# A nanobody against a putative thioesterase from Eubacteriales

A glutamate projects from a helix of this putative thioesterase, and the starting nanobody surrounds it with a serine, a leucine, an arginine and a tyrosine. A phenylalanine lies one turn away, with more glutamates nearby.

Target: MSKWYHEKHIVEFNECDPSKTVYNSKYFVWFENSRFAIAEQVQLSSYVEKIAREQGDSIIFPVLEAECKFLLPIPMGTHLILRTKLEKPKAAKLVFKHIATGEFDGKEYAVATTTVGVLSAKNGLHMSLDDNFKKLINDYLES

Starting nanobody: DVQLQASGGGSVQAGGSLRLSCVASQNISSLRSIGWYRQVPGSQRERVALILRENIDYAGSVEGRFTISRDNAKNSIYLQMNNLKPEDSAVYYCRALLREYYWGQGTQVTVSS

In silico complex, binder last:
């Protein structure tokens, strides 16, 4: 089951190198913004607050891996549609798929994957997701 | 740091309306999210309505009755709450996300039957 978050973005001058195309690092800023939006829709902060209150544990979600295929250079001023989906988790990792396309030209400029872990101050990097966390993610995906 | 000032709470009969306001200390278009949470004593804060950069997200329990909006010139967001129910009674909090989460002080909403 796929649930896509999408956001429009107009490429700004300060995102581009001297060739007037986007710096590679800026793609990851866009992807990060989309992940935070999904995290808000999932309500991850409420889960973290609950764990801190009930168990005295501190949970964070570090990026473990990020990969981007830069299929076409993106010119300054391009109107992008940035699409991100959270895959249904099978392990203690949150996998996000990203696609950047041109709103008007339909070109696929980039595809990317970001893998995020669950890191506990008490237990280290989680190897599996607890049932409450799985339910939270599944409720988001099915809504 | 983002400073948030919430206002507009009060008492109202069921079926009535209230409008909440939140003023931010910086440009709200730069925030990753800004919006409203609410809390009943003894419970966790729950999401009500969020502006997620260009998208809006509502909790299912308020969708169709509440409307979030913004005025970038005033660095403000609003929550129009219509057809209020007793279960909407709570302290309402404005929250912003930039690099960290920032909370405003709460404003009490009380809906009597």
């Amino acid at each position: 089951m796929s649930k896509w978050y999408h956001e429009k973005h107009i490429v700004e001058f300060n995102e581009c190198d001297p060739s007037k195309t986007v710096y590679n690092s800026k793609y990851f800023v866009w992807f990060e913004n989309s992940r935070f939006a999904i995290a808000e829709q999932v309500q991850l902060s409420s889960y973290v607050e609950k764990i801190a209150r009930e168990q005295g544990d501190s949970i964070i979600f570090p990026v473990l891996e990020a990969e981007c295929k830069f299929l076409l250079p993106i010119p300054m001023g391009t109107h992008l549609i940035l699409r991100t989906k959270l895959e249904k988790p099978k392990a203690a990792k949150l996998v996000f798929k990203h696609i950047a396309t041109g709103e008007f030209d339909g070109k696929e400029y980039a595809v990317a994957t970001t893998t995020v872990g669950v890191l506990s101050a008490k237990n280290g990097l989680h190897m599996s997701l607890d049932d409450n966390f799985k339910k939270l993610i599944n409720d988001y995906l099915e809504s | 740091d983002v400073q948030l000032q919430a206002s507009g709470g009060g008492s109202v009969q069921a079926g009535g309306s209230l409008r909440l306001s939140c003023v931010a200390s910086q440009n709200i278009s730069s925030l990753r999210s800004i919006g409203w949470y609410r809390q009943v004593p003894g419970s966790q804060r729950e999401r009500v309505a969020l502006i997620l950069r260009e998208n809006i997200d509502y909790a299912g329990s308020v969708e169709g009755r509440f409307t979030i909006s913004r005025d970038n010139a005033k660095n403000s967001i609003y929550l129009q709450m219509n057809n209020l129910k007793p279960e909407d009674s709570a302290v309402y909090y404005c929250r912003a996300l930039l690099r960290e989460y920032y909370w405003g002080q709460g404003t009490q909403v009380t809906v009597s039957s």

Nothing here is measured in a laboratory: every structure and every outcome is a computed prediction. Numbering runs sequentially along each chain and follows no antibody scheme. Each round makes its swaps on the template, the best design so far.

## Round 1: S33A, L52I, L97E and Y101W

The bottom line on S33A, L52I, L97E and Y101W is much poorer predicted binding. No reliable complex emerges, so the cause is uncertain. The swaps remove the hydroxyls with which binder S33 and Y101 hydrogen-bond to the central glutamate, target E40, and replace a nonpolar neighbor of target F36 with a charge.

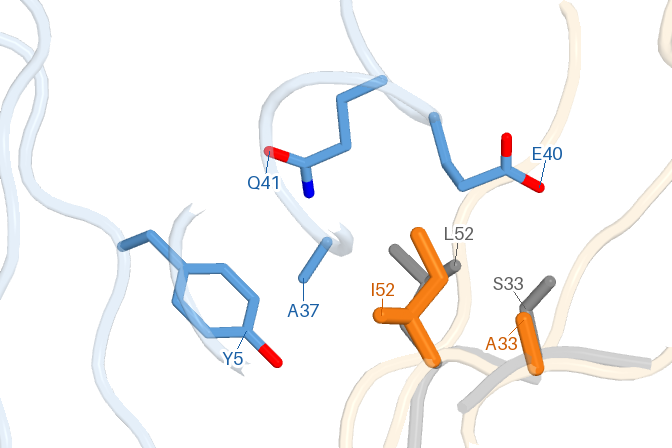
L52I and S33A laid onto the template's pose near target Y5, A37, E40 and Q41, with old side chains gray, new ones orange and target residues blue. Each close-up shows one of several predicted models, with close polar atoms joined by dashes; the text counts only contacts that most of the models share.

## Round 2: S33N, L52S, L97I and Y101R

Predicted affinity for the S33N, L52S, L97I and Y101R variant drops sharply, again without a dependable pose. In CDR2, binder L52 rests against target A37, E40 and Q41, a surface serine would cover poorly, but no swap can be singled out.

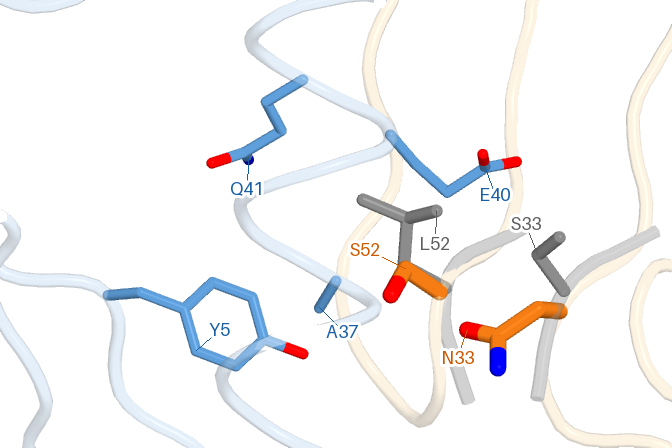
L52S and S33N laid onto the template's pose near target Y5, A37, E40 and Q41.

## Round 3: S33T

With S33T in CDR1, modelled binding is weaker than the template's. Threonine still touches target E40 but loses serine's hydrogen bond, perhaps because its methyl group reorients the hydroxyl. New bonds elsewhere, including one from binder Y37 to E40, do not compensate.

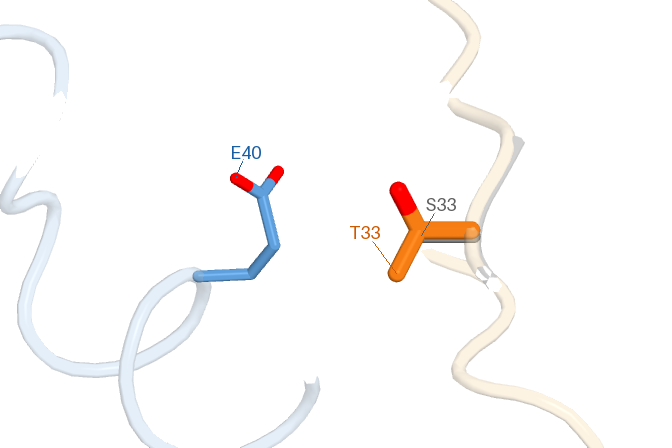
S33T beside target E40.

## Round 4: E54S, D57M, R99G and Y101F

Grafting E54S, D57M, R99G and Y101F onto the template greatly loosens its predicted grip, leaving the pose unresolved. Y101F deletes a hydroxyl that bonds to target E40, making it a plausible but unproven cause. In the template, binder E54 lies against target E7, D57 grazes target Q41, and R99 has no lasting contact.

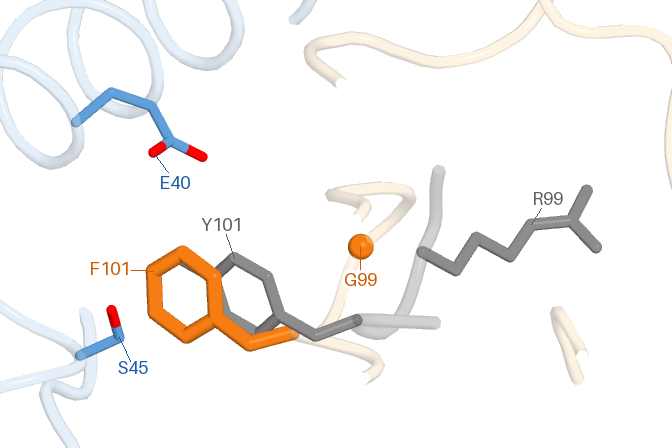
Y101F and R99G, shown with target E40 and S45.

## Round 5: L31F, R95L, L97M and E100G

For L31F, R95L, L97M and E100G, the bottom line is greatly improved predicted binding. This variant becomes the template.

In CDR3, binder R95 gives up a salt bridge with target E40 and a hydrogen bond to target S45; leucine simply rests against S45. Binder S33 also releases E40, while framework Y37 gains hydrogen bonds to that glutamate's side chain and backbone and meets target Q43. The shorter leucine may make room for this arrangement.

Binder M97 inherits the contact with target F36, and positions 31 and 100 make no persistent contact before or after. This round alone cannot divide the credit.

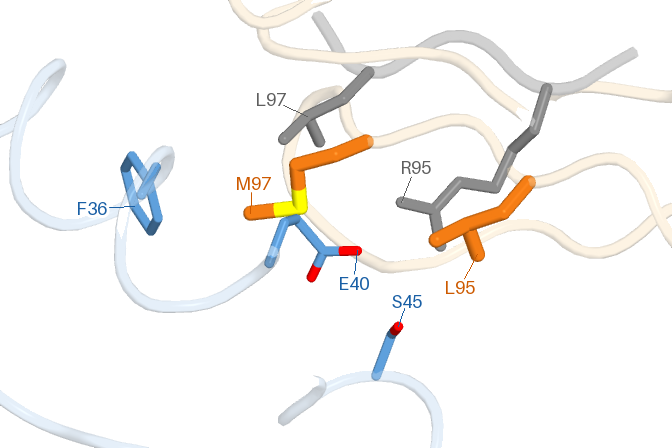
R95L and L97M beside target F36, E40 and S45.

## Round 6: L50T

Predicted affinity for the L50T variant falls steeply. Binder L50, in CDR2, leans on target E40. Threonine adds a hydrogen bond to that glutamate, and binder S33 regains its own, but binder Y37 loses its bonds there. The new polar partners seem to displace a better arrangement.

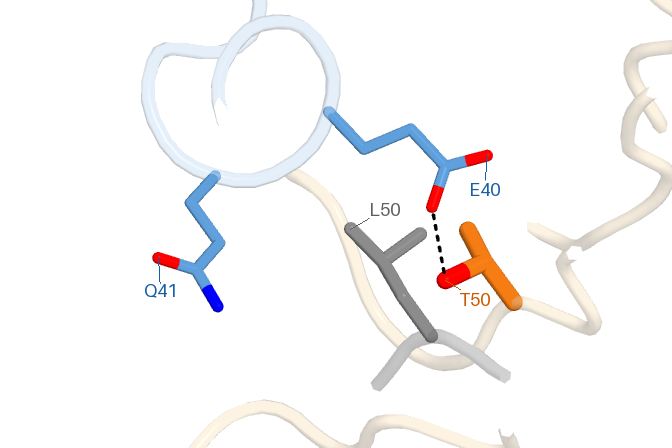
L50T beside target E40 and Q41.

## Round 7: E54S

With E54S in CDR2, binding is predicted to be stronger than the template's, and the swap is carried forward. Binder E54 only brushes target E7 and K8, and serine only brushes E7. No contact is gained, and binder N55 loses some contact with target Y5, so contacts do not explain the improvement. Removing a negative charge near E7 may relieve repulsion.

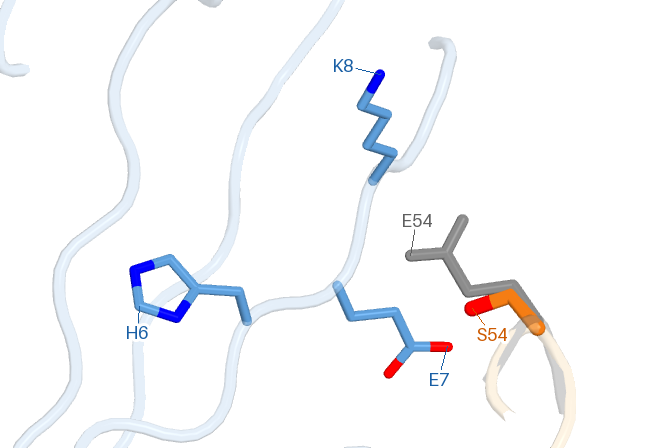
E54S beside target H6, E7 and K8.

## Round 8: S33E

Grafting S33E onto the template severely weakens its computed hold, and no trustworthy complex forms. Binder S33 now only skims target E40, but a longer, acidic side chain there would probably crowd and repel it.

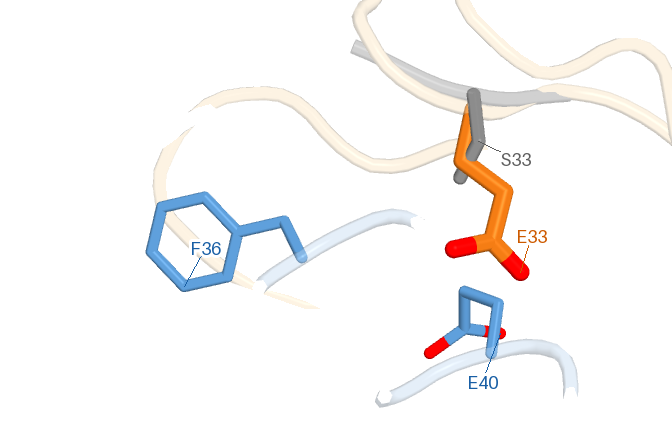
S33E laid onto the template's pose near target F36 and E40.

## Round 9: L50R, R53H, M97V and Y101H

The verdict on L50R, R53H, M97V and Y101H is far poorer predicted binding, with no settled pose. The swaps alter binder L50 and Y101 at target E40, binder R53's salt bridge with target E7, and binder M97 at target F36. Any of these could matter.

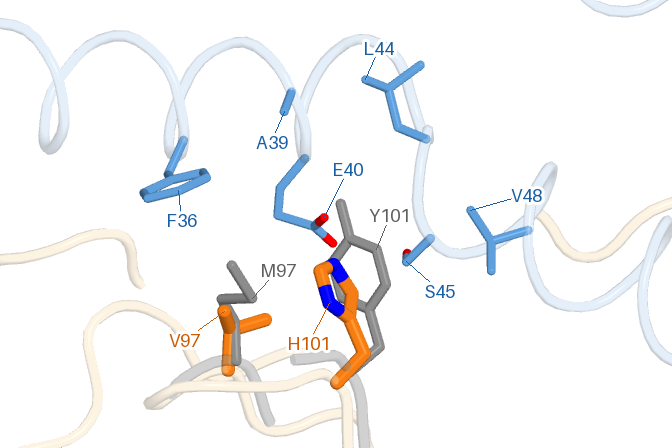
Y101H and M97V laid onto the template's pose near target F36, A39, E40, L44, S45 and V48.

## Round 10: R32G, L50V, R53M and S54N

Expected affinity for the R32G, L50V, R53M and S54N variant goes down markedly, and its placement is uncertain. Binder R32 and R53 pair with target E32 and E7, respectively, and neither replacement can form a salt bridge. That is a likely cost, though the other swaps may contribute.

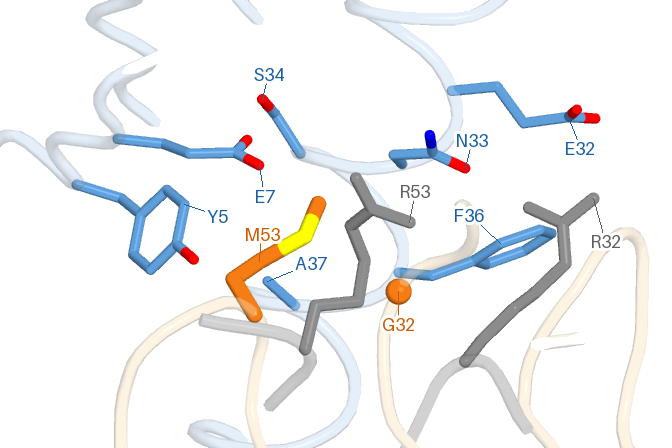
R53M and R32G, shown with target Y5, E7, E32, N33, F36 and A37.

## Round 11: R53D

With R53D in CDR2, predicted binding is far weaker than the template's, and no credible pose remains. Arginine pairs with target E7 and lies against target N33. Aspartate is shorter and brings a like charge toward E7, probably turning attraction into repulsion.

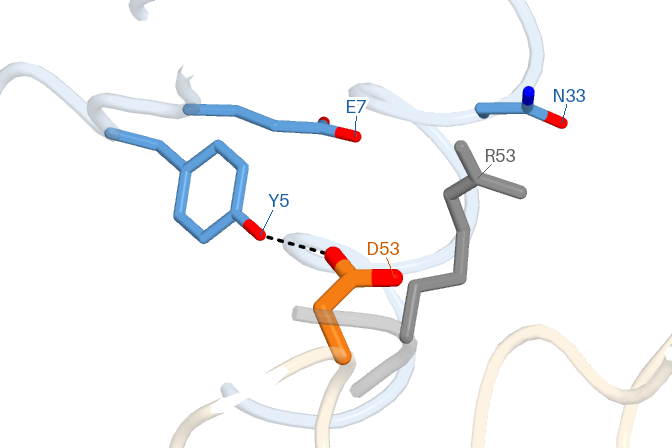
R53D, shown with target Y5, E7 and N33.

## Round 12: D57N, L95R, M97F and G100P

Adding D57N, L95R, M97F and G100P to the template greatly loosens its modelled grip and leaves the pose in doubt. The swaps alter binder D57, now hydrogen-bonded to target Q41, put larger side chains by target S45 and F36, and constrain the CDR3 backbone with proline. Their effects cannot be separated here.

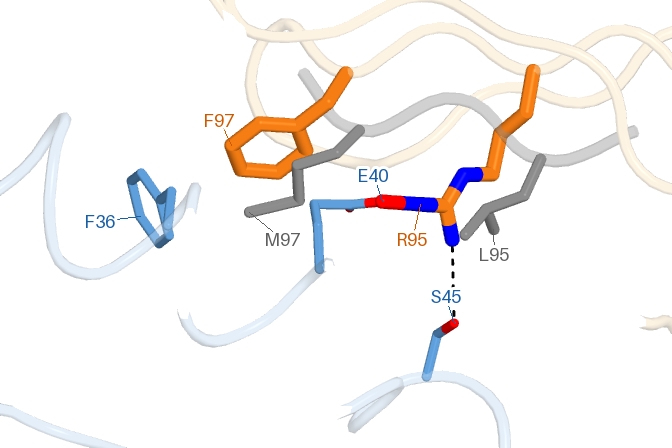
L95R and M97F, shown with target F36, E40 and S45.

## Round 13: R32F

The bottom line on R32F is much poorer predicted binding. In CDR1, arginine forms a salt bridge with target E32, hydrogen-bonds to target N33 and lies against target F36. Phenylalanine touches target N33, F36 and A37 but makes neither polar bond, and binder Y37 and L50 lose contacts with target E40. Nonpolar contact apparently cannot replace what arginine supplies.

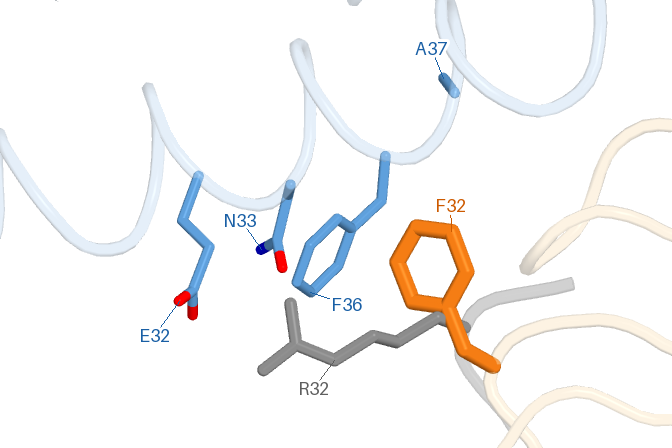
R32F beside target E32, N33, F36 and A37.

## Round 14: S33H, R53Y, D57N and M97I

Predicted affinity for the S33H, R53Y, D57N and M97I variant declines sharply. Binder Y53 touches target E7 without a salt bridge, and binder N57 loses the hydrogen bond to target Q41. Binder H33 meets target F36, while I97 moves from that ring to target E40, and binder Y101 loses its bond to E40. With so much rearranged, no single swap can be blamed.

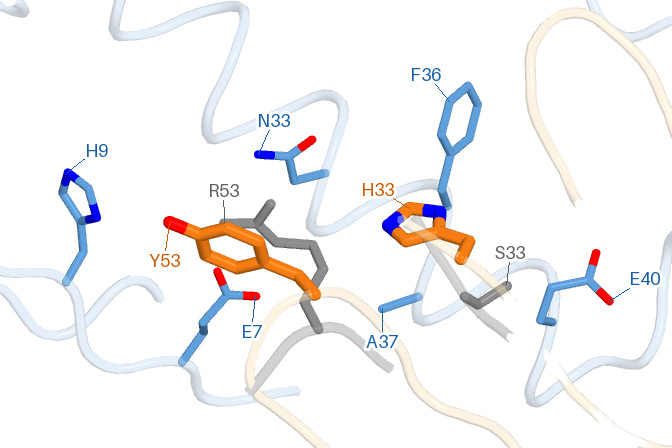
R53Y and S33H beside target E7, H9, N33, F36, A37 and E40.

## Round 15: L95R

With L95R in CDR3, computed binding is much weaker than the template's. Arginine restores the salt bridge with target E40 and the hydrogen bond to target S45, and binder S33 bonds to E40 again. Binder Y37, however, loses its bonds to E40 and its contact with target Q43.

This reversal isolates position 95 and supports R95L as a major contributor in round 5. A salt bridge can apparently cost more than it gives when it displaces other partners.

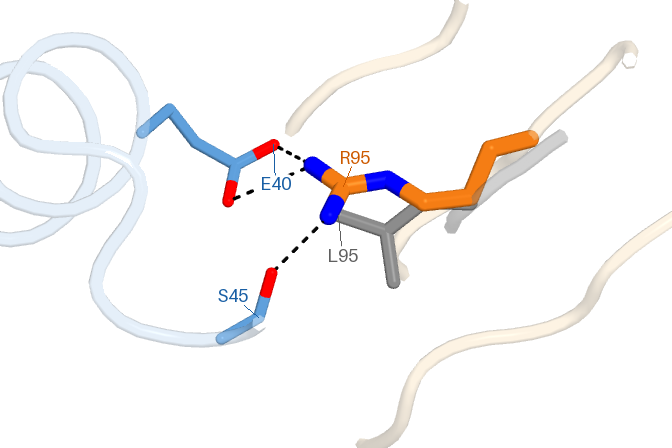
L95R beside target E40 and S45.

## Round 16: R32M, R53Y, L95N and M97Y

Grafting R32M, R53Y, L95N and M97Y onto the template greatly reduces its predicted grip, with no convincing complex. The salt bridges to target E32 and E7 become impossible, and more polar side chains face target S45 and F36. The individual costs remain unknown.

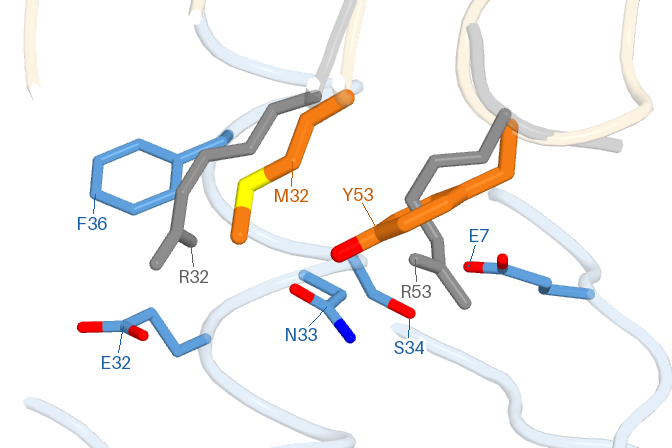
R32M and R53Y laid onto the template's pose near target E7, E32, N33 and F36.

## The final design

The best design is the round 7 template, carrying L31F, E54S, R95L, L97M and E100G. Its modelled interface is confident, and it is predicted to bind far better than the starting nanobody.

Final sequence: DVQLQASGGGSVQAGGSLRLSCVASQNISSFRSIGWYRQVPGSQRERVALILRSNIDYAGSVEGRFTISRDNAKNSIYLQMNNLKPEDSAVYYCLAMLRGYYWGQGTQVTVSS

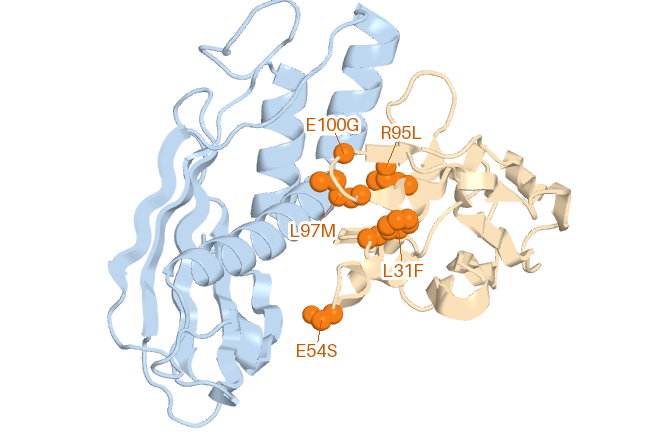
The whole final complex, with the target pale blue, the binder pale orange and side chains that differ from the start as orange spheres.

## What this target wants

Around target E40, the predictions favor neutral partners: binder Y37 and Y101 for hydrogen bonds, leucines at 50 and 95, and a small serine at 33. Toward target E32 and E7, they favor arginines at binder 32 and 53, with serine preferred to glutamate at neighboring 54.

The best model also places nonpolar binder M97 against target F36 and L52 against target A37, with hydrogen bonds from binder N55 to target Y5 and from D57 to target Q41. Framework R45 and W103 meet target E49. None of these positions is tested alone, so their needs are less certain.

The predictions disfavor acids at binder 33 and 53, phenylalanine at 32, and threonine at 33 or 50. They also argue against pairing every target glutamate with a positive charge: at binder 95, beside target E40, leucine fares far better than arginine.